Designing a minibinder against UPF0122 protein GXZ95_01700

The target, UPF0122 protein GXZ95_01700 from the Terrabacteria group: MDKRTYITILYDYYGELFKEHQRAYFEDYYFQNFSLGEISENYGVSRNAVHKTIKNIEQKLKFCEEKLKLYEKSLQLDDIIKEVKDANIKQKLELLR

The starting minibinder, 82 residues long: MKILPEDVEKVSDELVERLLEYFKKALKNPKKAGMYKPFIRFKLYKYGPEFIERVKNATPSEALKMLMEAMNEYNRWKREQQ

The site is mostly helical. Helix 5 of the binder lays L64, K65 and M68 across a patch that includes target T5, T8, I9 and Y13, while a binder loop meets the acidic target residues D12 and E16. Elsewhere, target F31 offers an aromatic surface for packing, and target S74 and D78 offer hydrogen bonds.

All structures and outcomes here are computed predictions, not measurements. Each candidate makes an edit to the parent sequence, meaning the best binder so far, and the edit is carried forward only if the candidate scores above that parent.

1. N72D changes a helix 5 asparagine that hydrogen-bonds to target T5. The candidate scores below the parent sequence. The aspartate bonds to both the side chain and backbone of target T5 and forms a salt bridge with target R4, but it also lies near target D2. Repulsion between the two acids may offset what the new bonds offer.

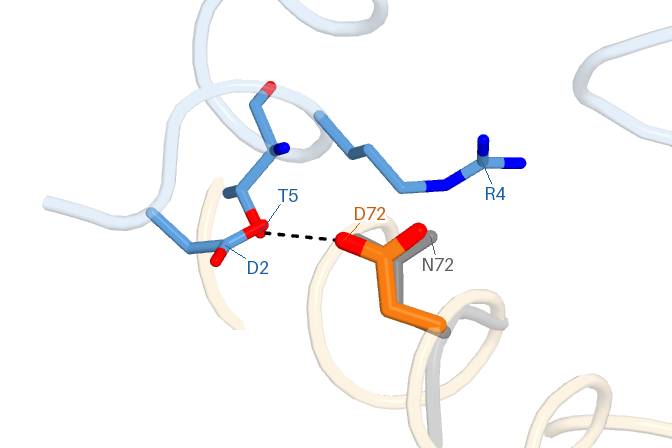
N72D with target D2, R4 and T5, showing the old side chain in gray, the new one in orange and target residues in blue. Only one of the repeated predictions is pictured each time, with dashes for its possible hydrogen bonds; the discussion ignores those that don't recur across predictions.

2. N29T alters a loop residue that makes a backbone hydrogen bond to target D12 and also bonds to target E16. Predicted binding is essentially unchanged. Threonine keeps the backbone bond and adds a side-chain bond to target D12, while merely resting against E16. One polar contact probably substitutes for another. Binder K32 also comes near the similarly charged target R23.

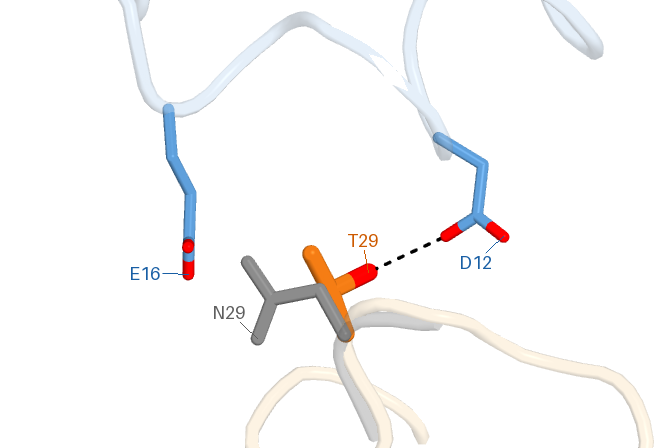
N29T beside target D12 and E16.

3. E69M replaces a helix 5 glutamate that lies against target T5. This candidate scores level with the parent sequence. Methionine touches the same threonine, which suggests that the contact does not depend on a negative charge.

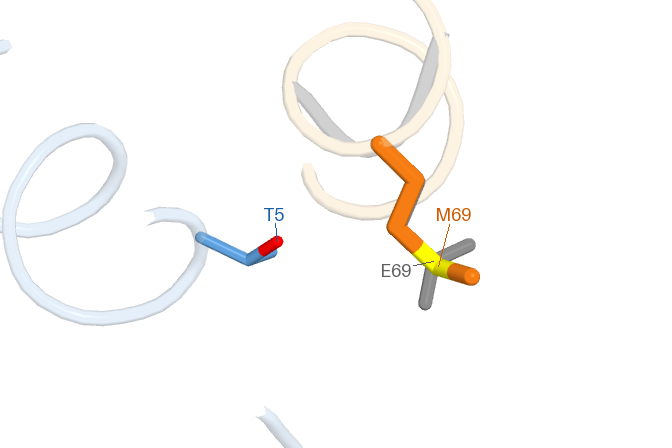
E69M with target T5.

4. M71V puts a short, branched side chain in place of a helix 5 methionine that contacts target T8 and F31. The edit is predicted to strengthen binding and is carried forward. Valine gives up target T8 but stays against F31, and binder Y36 now reaches that ring too. The smaller residue may let its neighbors settle more closely around the phenylalanine.

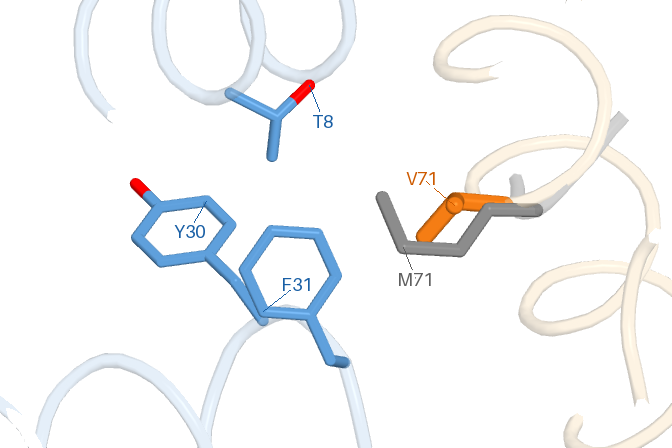
M71V among target T8, Y30 and F31.

5. M68R exchanges the helix 5 methionine that covers target T5, T8 and I9 for arginine. The candidate scores far below the parent sequence. The binder can no longer be placed reliably on the target, so its new contacts are unknown. A likely cause is the cost of burying a large charged group against isoleucine and the methyl groups of the threonines.

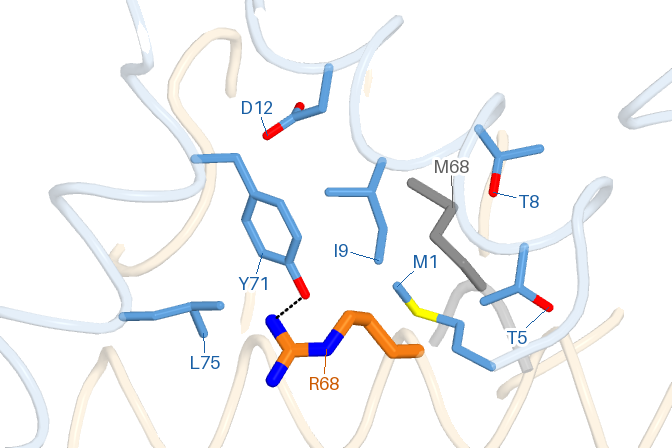
M68R with target M1, T5, T8, I9, D12, Y71 and L75.

6. N72D is now made in the parent sequence carrying V71, where the asparagine hydrogen-bonds to target D2. The two designs score about the same. Aspartate lies against target R4 and forms a salt bridge with it, again close to target D2. Attraction and repulsion seem to compete here, and neither background gains from the charge.

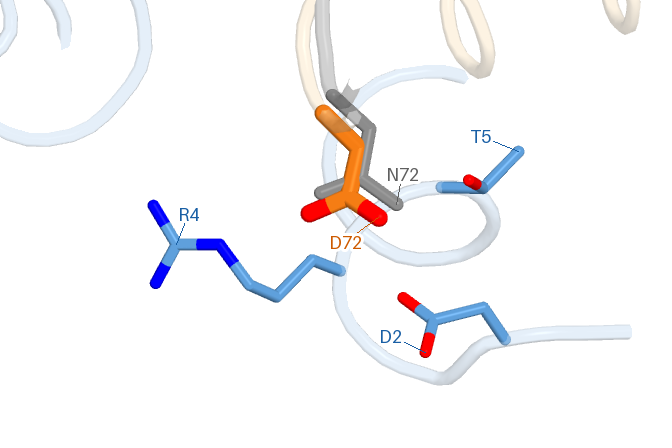
N72D near target D2, R4 and T5.

7. F39Y adds a hydroxyl to a helix 3 phenylalanine that leans on target F31. There is no appreciable change in predicted binding. Tyrosine hydrogen-bonds to the backbone of target F31 in place of the packing contact, apparently an even exchange.

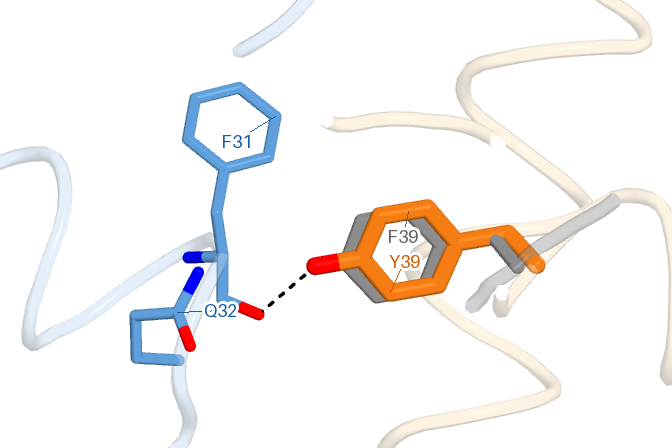
F39Y with target F31 and Q32.

8. M35Y changes another helix 3 residue in contact with target F31. The edit is predicted to weaken binding. Tyrosine only grazes target E27, F31 and Q32. A flexible methionine can probably follow the surface of the target ring in a way that the rigid tyrosine cannot.

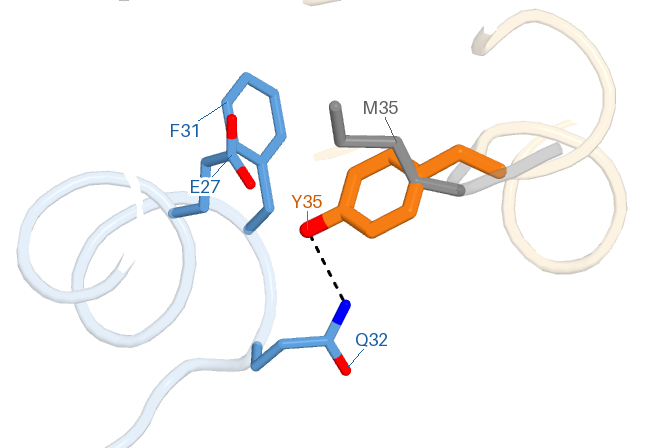
M35Y alongside target E27, F31 and Q32.

9. K28N shortens a loop lysine that lies across target D12 and Y13 and makes a backbone hydrogen bond to D12. The candidate scores on a par with the parent sequence. Asparagine preserves those contacts and adds a bond to target D12, while binder N29 loses its backbone bond to the same residue. Gain and loss may cancel, and the positive charge appears dispensable.

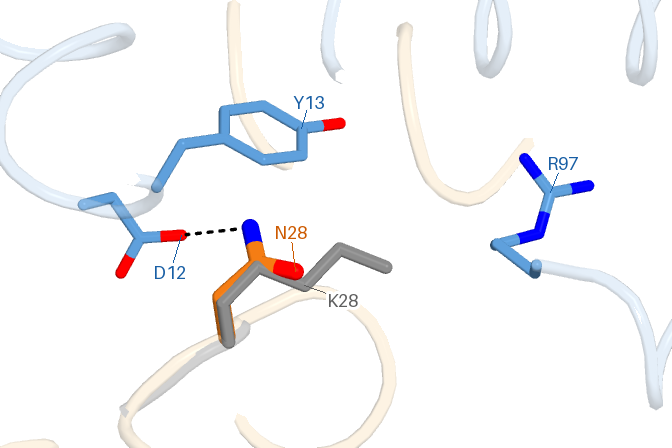
K28N with target D12, Y13 and R97.

10. N29F places phenylalanine at the loop position that bonds to target D12 through the backbone and both touches and hydrogen-bonds to target E16. Predicted binding weakens sharply, and no dependable arrangement of the complex emerges. Since threonine is tolerated, this position probably needs a small polar side chain that can bond to the nearby target acids.

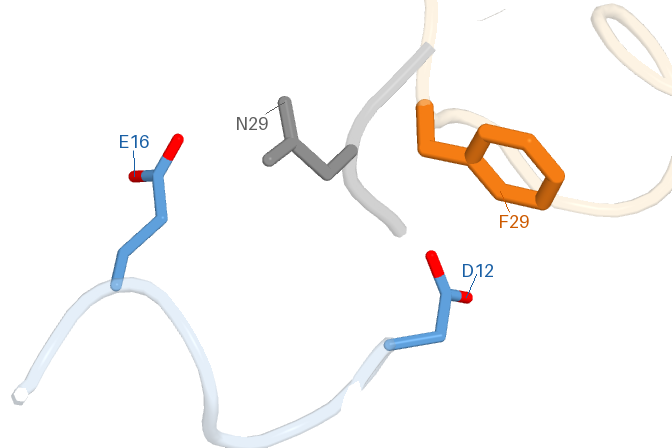
N29F, overlaid on the pose of the parent sequence, with target D12 and E16.

11. L27Y enlarges a loop leucine that has only glancing contact with target D12. This candidate scores below the parent sequence. Tyrosine makes equally little contact, but binder N29 loses its backbone bond to target D12, and binder Y36 leaves target F31 as binder M68 reaches it. The effect may be indirect, through a shift in how the binder sits.

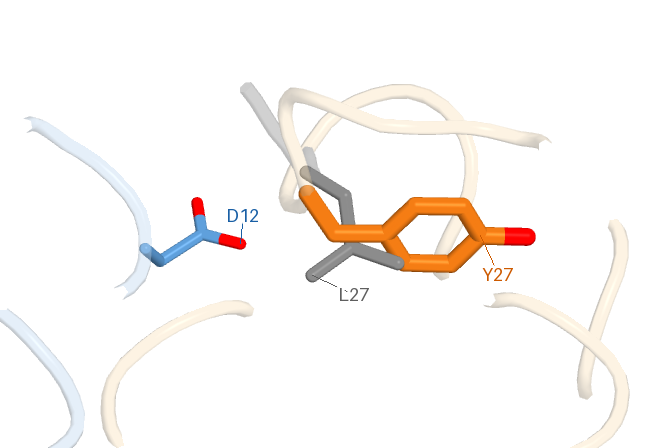
L27Y next to target D12.

12. K28Y puts an aromatic ring in place of the loop lysine that rests on target D12 and Y13. The candidate scores above the parent sequence and replaces it, so both V71 and Y28 are now carried forward. Tyrosine retains the packing and the backbone bond to target D12, and it extends to target L70. Binder L27 also settles against target D12. Broader nonpolar contact is the likely benefit, since neither lysine nor asparagine engages target L70.

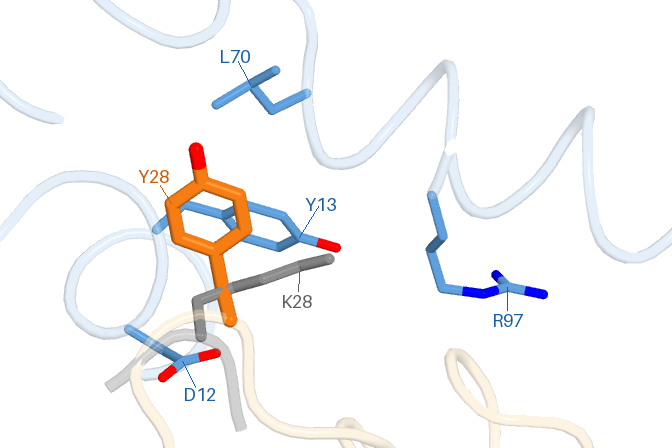
K28Y among target D12, Y13, L70 and R97.

13. P60V replaces the proline at the start of helix 5, which touches target R97. Predicted binding holds steady. Valine touches the same arginine, so either compact nonpolar residue seems adequate. Binder M68 takes over from binder L64 in contacting target D12, and the salt bridge from binder E62 to target K82 disappears without evident net cost.

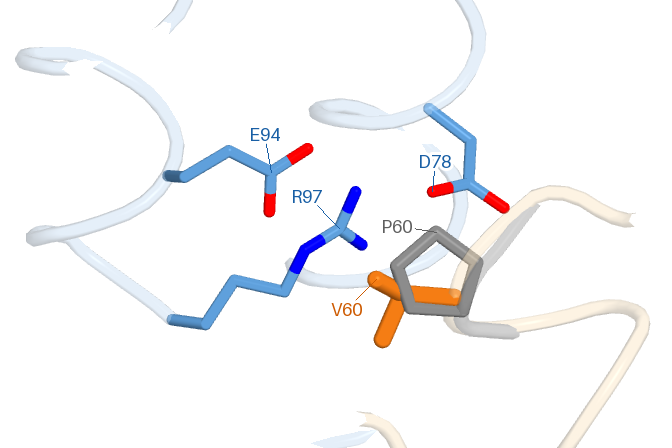
P60V with target D78, E94 and R97.

14. M68T introduces threonine where the helix 5 methionine spans target T5, T8 and I9. Binding is predicted to weaken. Threonine still meets target T8 and I9 but falls short of T5, and added contact between binder N29 and target E16 does not compensate. Together with the arginine result, this suggests a need for both reach and nonpolar character.

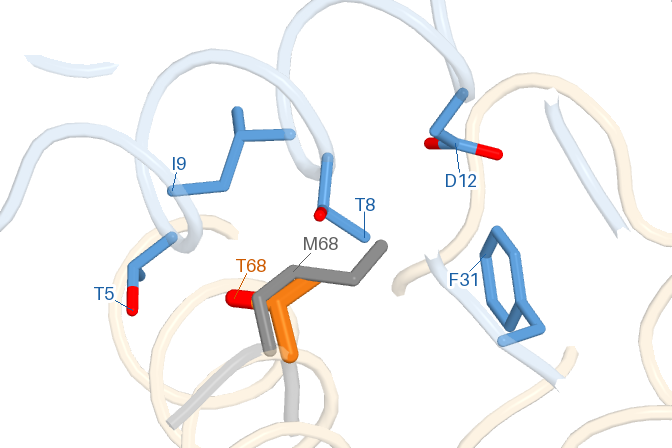
M68T with target T5, T8, I9, D12 and F31.

15. L27F changes the loop leucine, which now sits against target D12. The candidate scores far below the parent sequence. Phenylalanine keeps that contact, while binder K32 approaches the positive target R23 and binder E69 touches target T5. These contacts do not readily explain so large a drop, though a ring may fit the loop poorly.

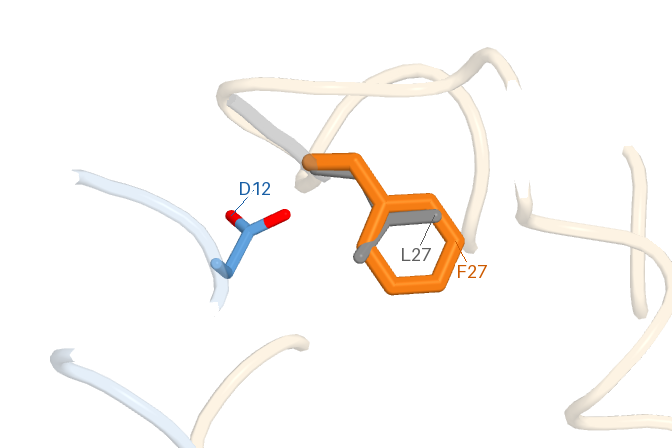
L27F beside target D12.

16. F39Y is made in the parent sequence carrying Y28, with the helix 3 phenylalanine still against target F31. The candidate and its parent score much alike. Tyrosine again trades packing for a hydrogen bond to the backbone of target F31, and binder N75 gains a backbone bond to target N33. Either aromatic residue appears to serve.

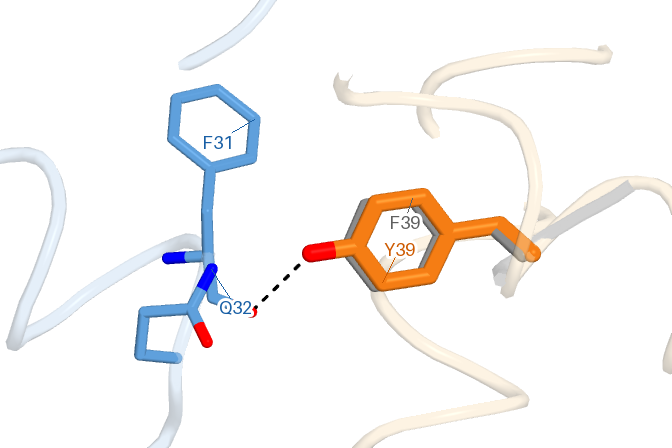
F39Y near target F31 and Q32.

17. K43A trims a helix 3 lysine that has no consistent contact with the target. The edit leaves predicted binding about where it was. Alanine has no steady partner either, so this side chain probably contributes little to the interface.

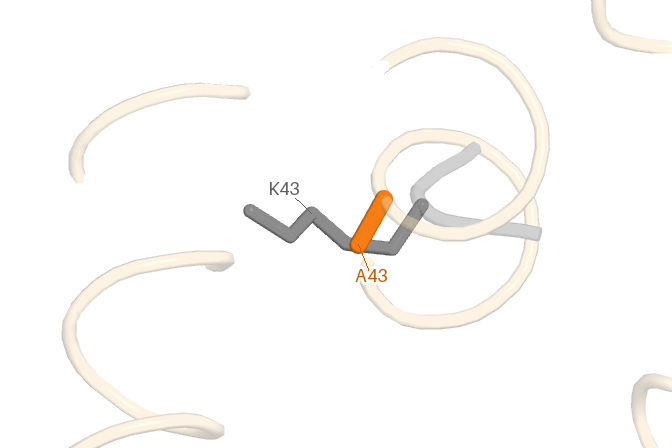
K43A, with no target residue near enough to draw.

18. L27N swaps the loop leucine resting on target D12 for a polar residue of similar size. The edit is predicted to weaken binding greatly. Asparagine only brushes target D12, which binder M68 now contacts. Since both aromatic replacements also do poorly, leucine's shape and hydrophobicity may together hold the loop in position.

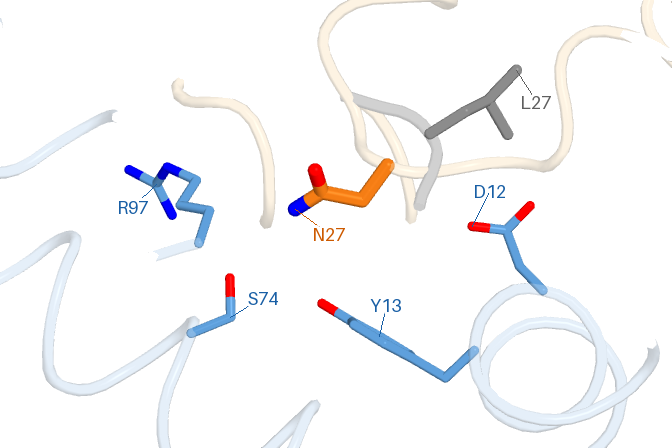
N at position 27, from the edit L27N, with target D12, Y13, S74 and R97.

19. S61H alters a helix 5 serine that hydrogen-bonds to target S74 and D78 through side-chain and backbone groups. The candidate scores below the parent sequence. Histidine instead bonds to target Y71 and lies against target Y71 and L75. Although binder K25 gains a backbone bond to target R97, binder T59 loses target D78 and binder Y28 loses target L70. The larger side chain probably disrupts a closely fitted polar network.

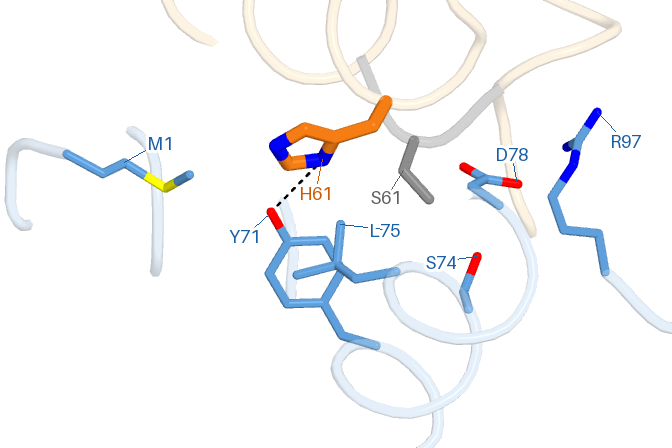
S61H with target M1, Y71, S74, L75, D78 and R97.

The best design overall carries M71V and K28Y. It scores far above the starting minibinder, and its interface is predicted with confidence.

Its sequence: MKILPEDVEKVSDELVERLLEYFKKALYNPKKAGMYKPFIRFKLYKYGPEFIERVKNATPSEALKMLMEAVNEYNRWKREQQ

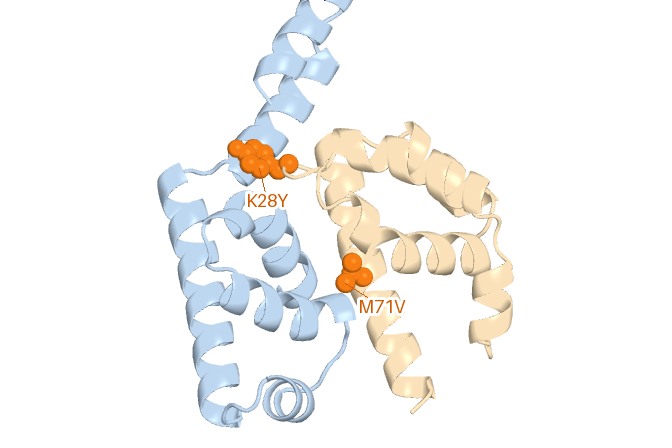
The whole final complex, with the target in pale blue, the binder in pale orange and the side chains from M71V and K28Y as orange spheres.

For this target, the predictions favor a binder loop held to target D12 by backbone hydrogen bonds at positions 28 and 29. Tyrosine does best of the residues tried at binder position 28, where it covers target Y13 and reaches L70. On either side of it, the predictions favor leucine at 27 and a small polar residue, asparagine or threonine, at 29.

Along binder helix 5, they favor a small hydrogen-bonding serine at 61 for target S74 and D78, and a long nonpolar methionine at 68 for target T5, T8 and I9. Binder L64 and K65 also line this patch, though their preferences are untested. Around target F31, the preferred binder residues are a compact valine at 71 and a flexible methionine at 35, accompanied by Y36 and either phenylalanine or tyrosine at 39.

On the binder, the predictions argue against aromatic rings at 27, 29 and 35, asparagine at 27, histidine at 61, and a charged or short polar residue at 68. They also give no reason to put an acid at 72, where the salt bridge to target R4 comes with the nearby negative charge of target D2.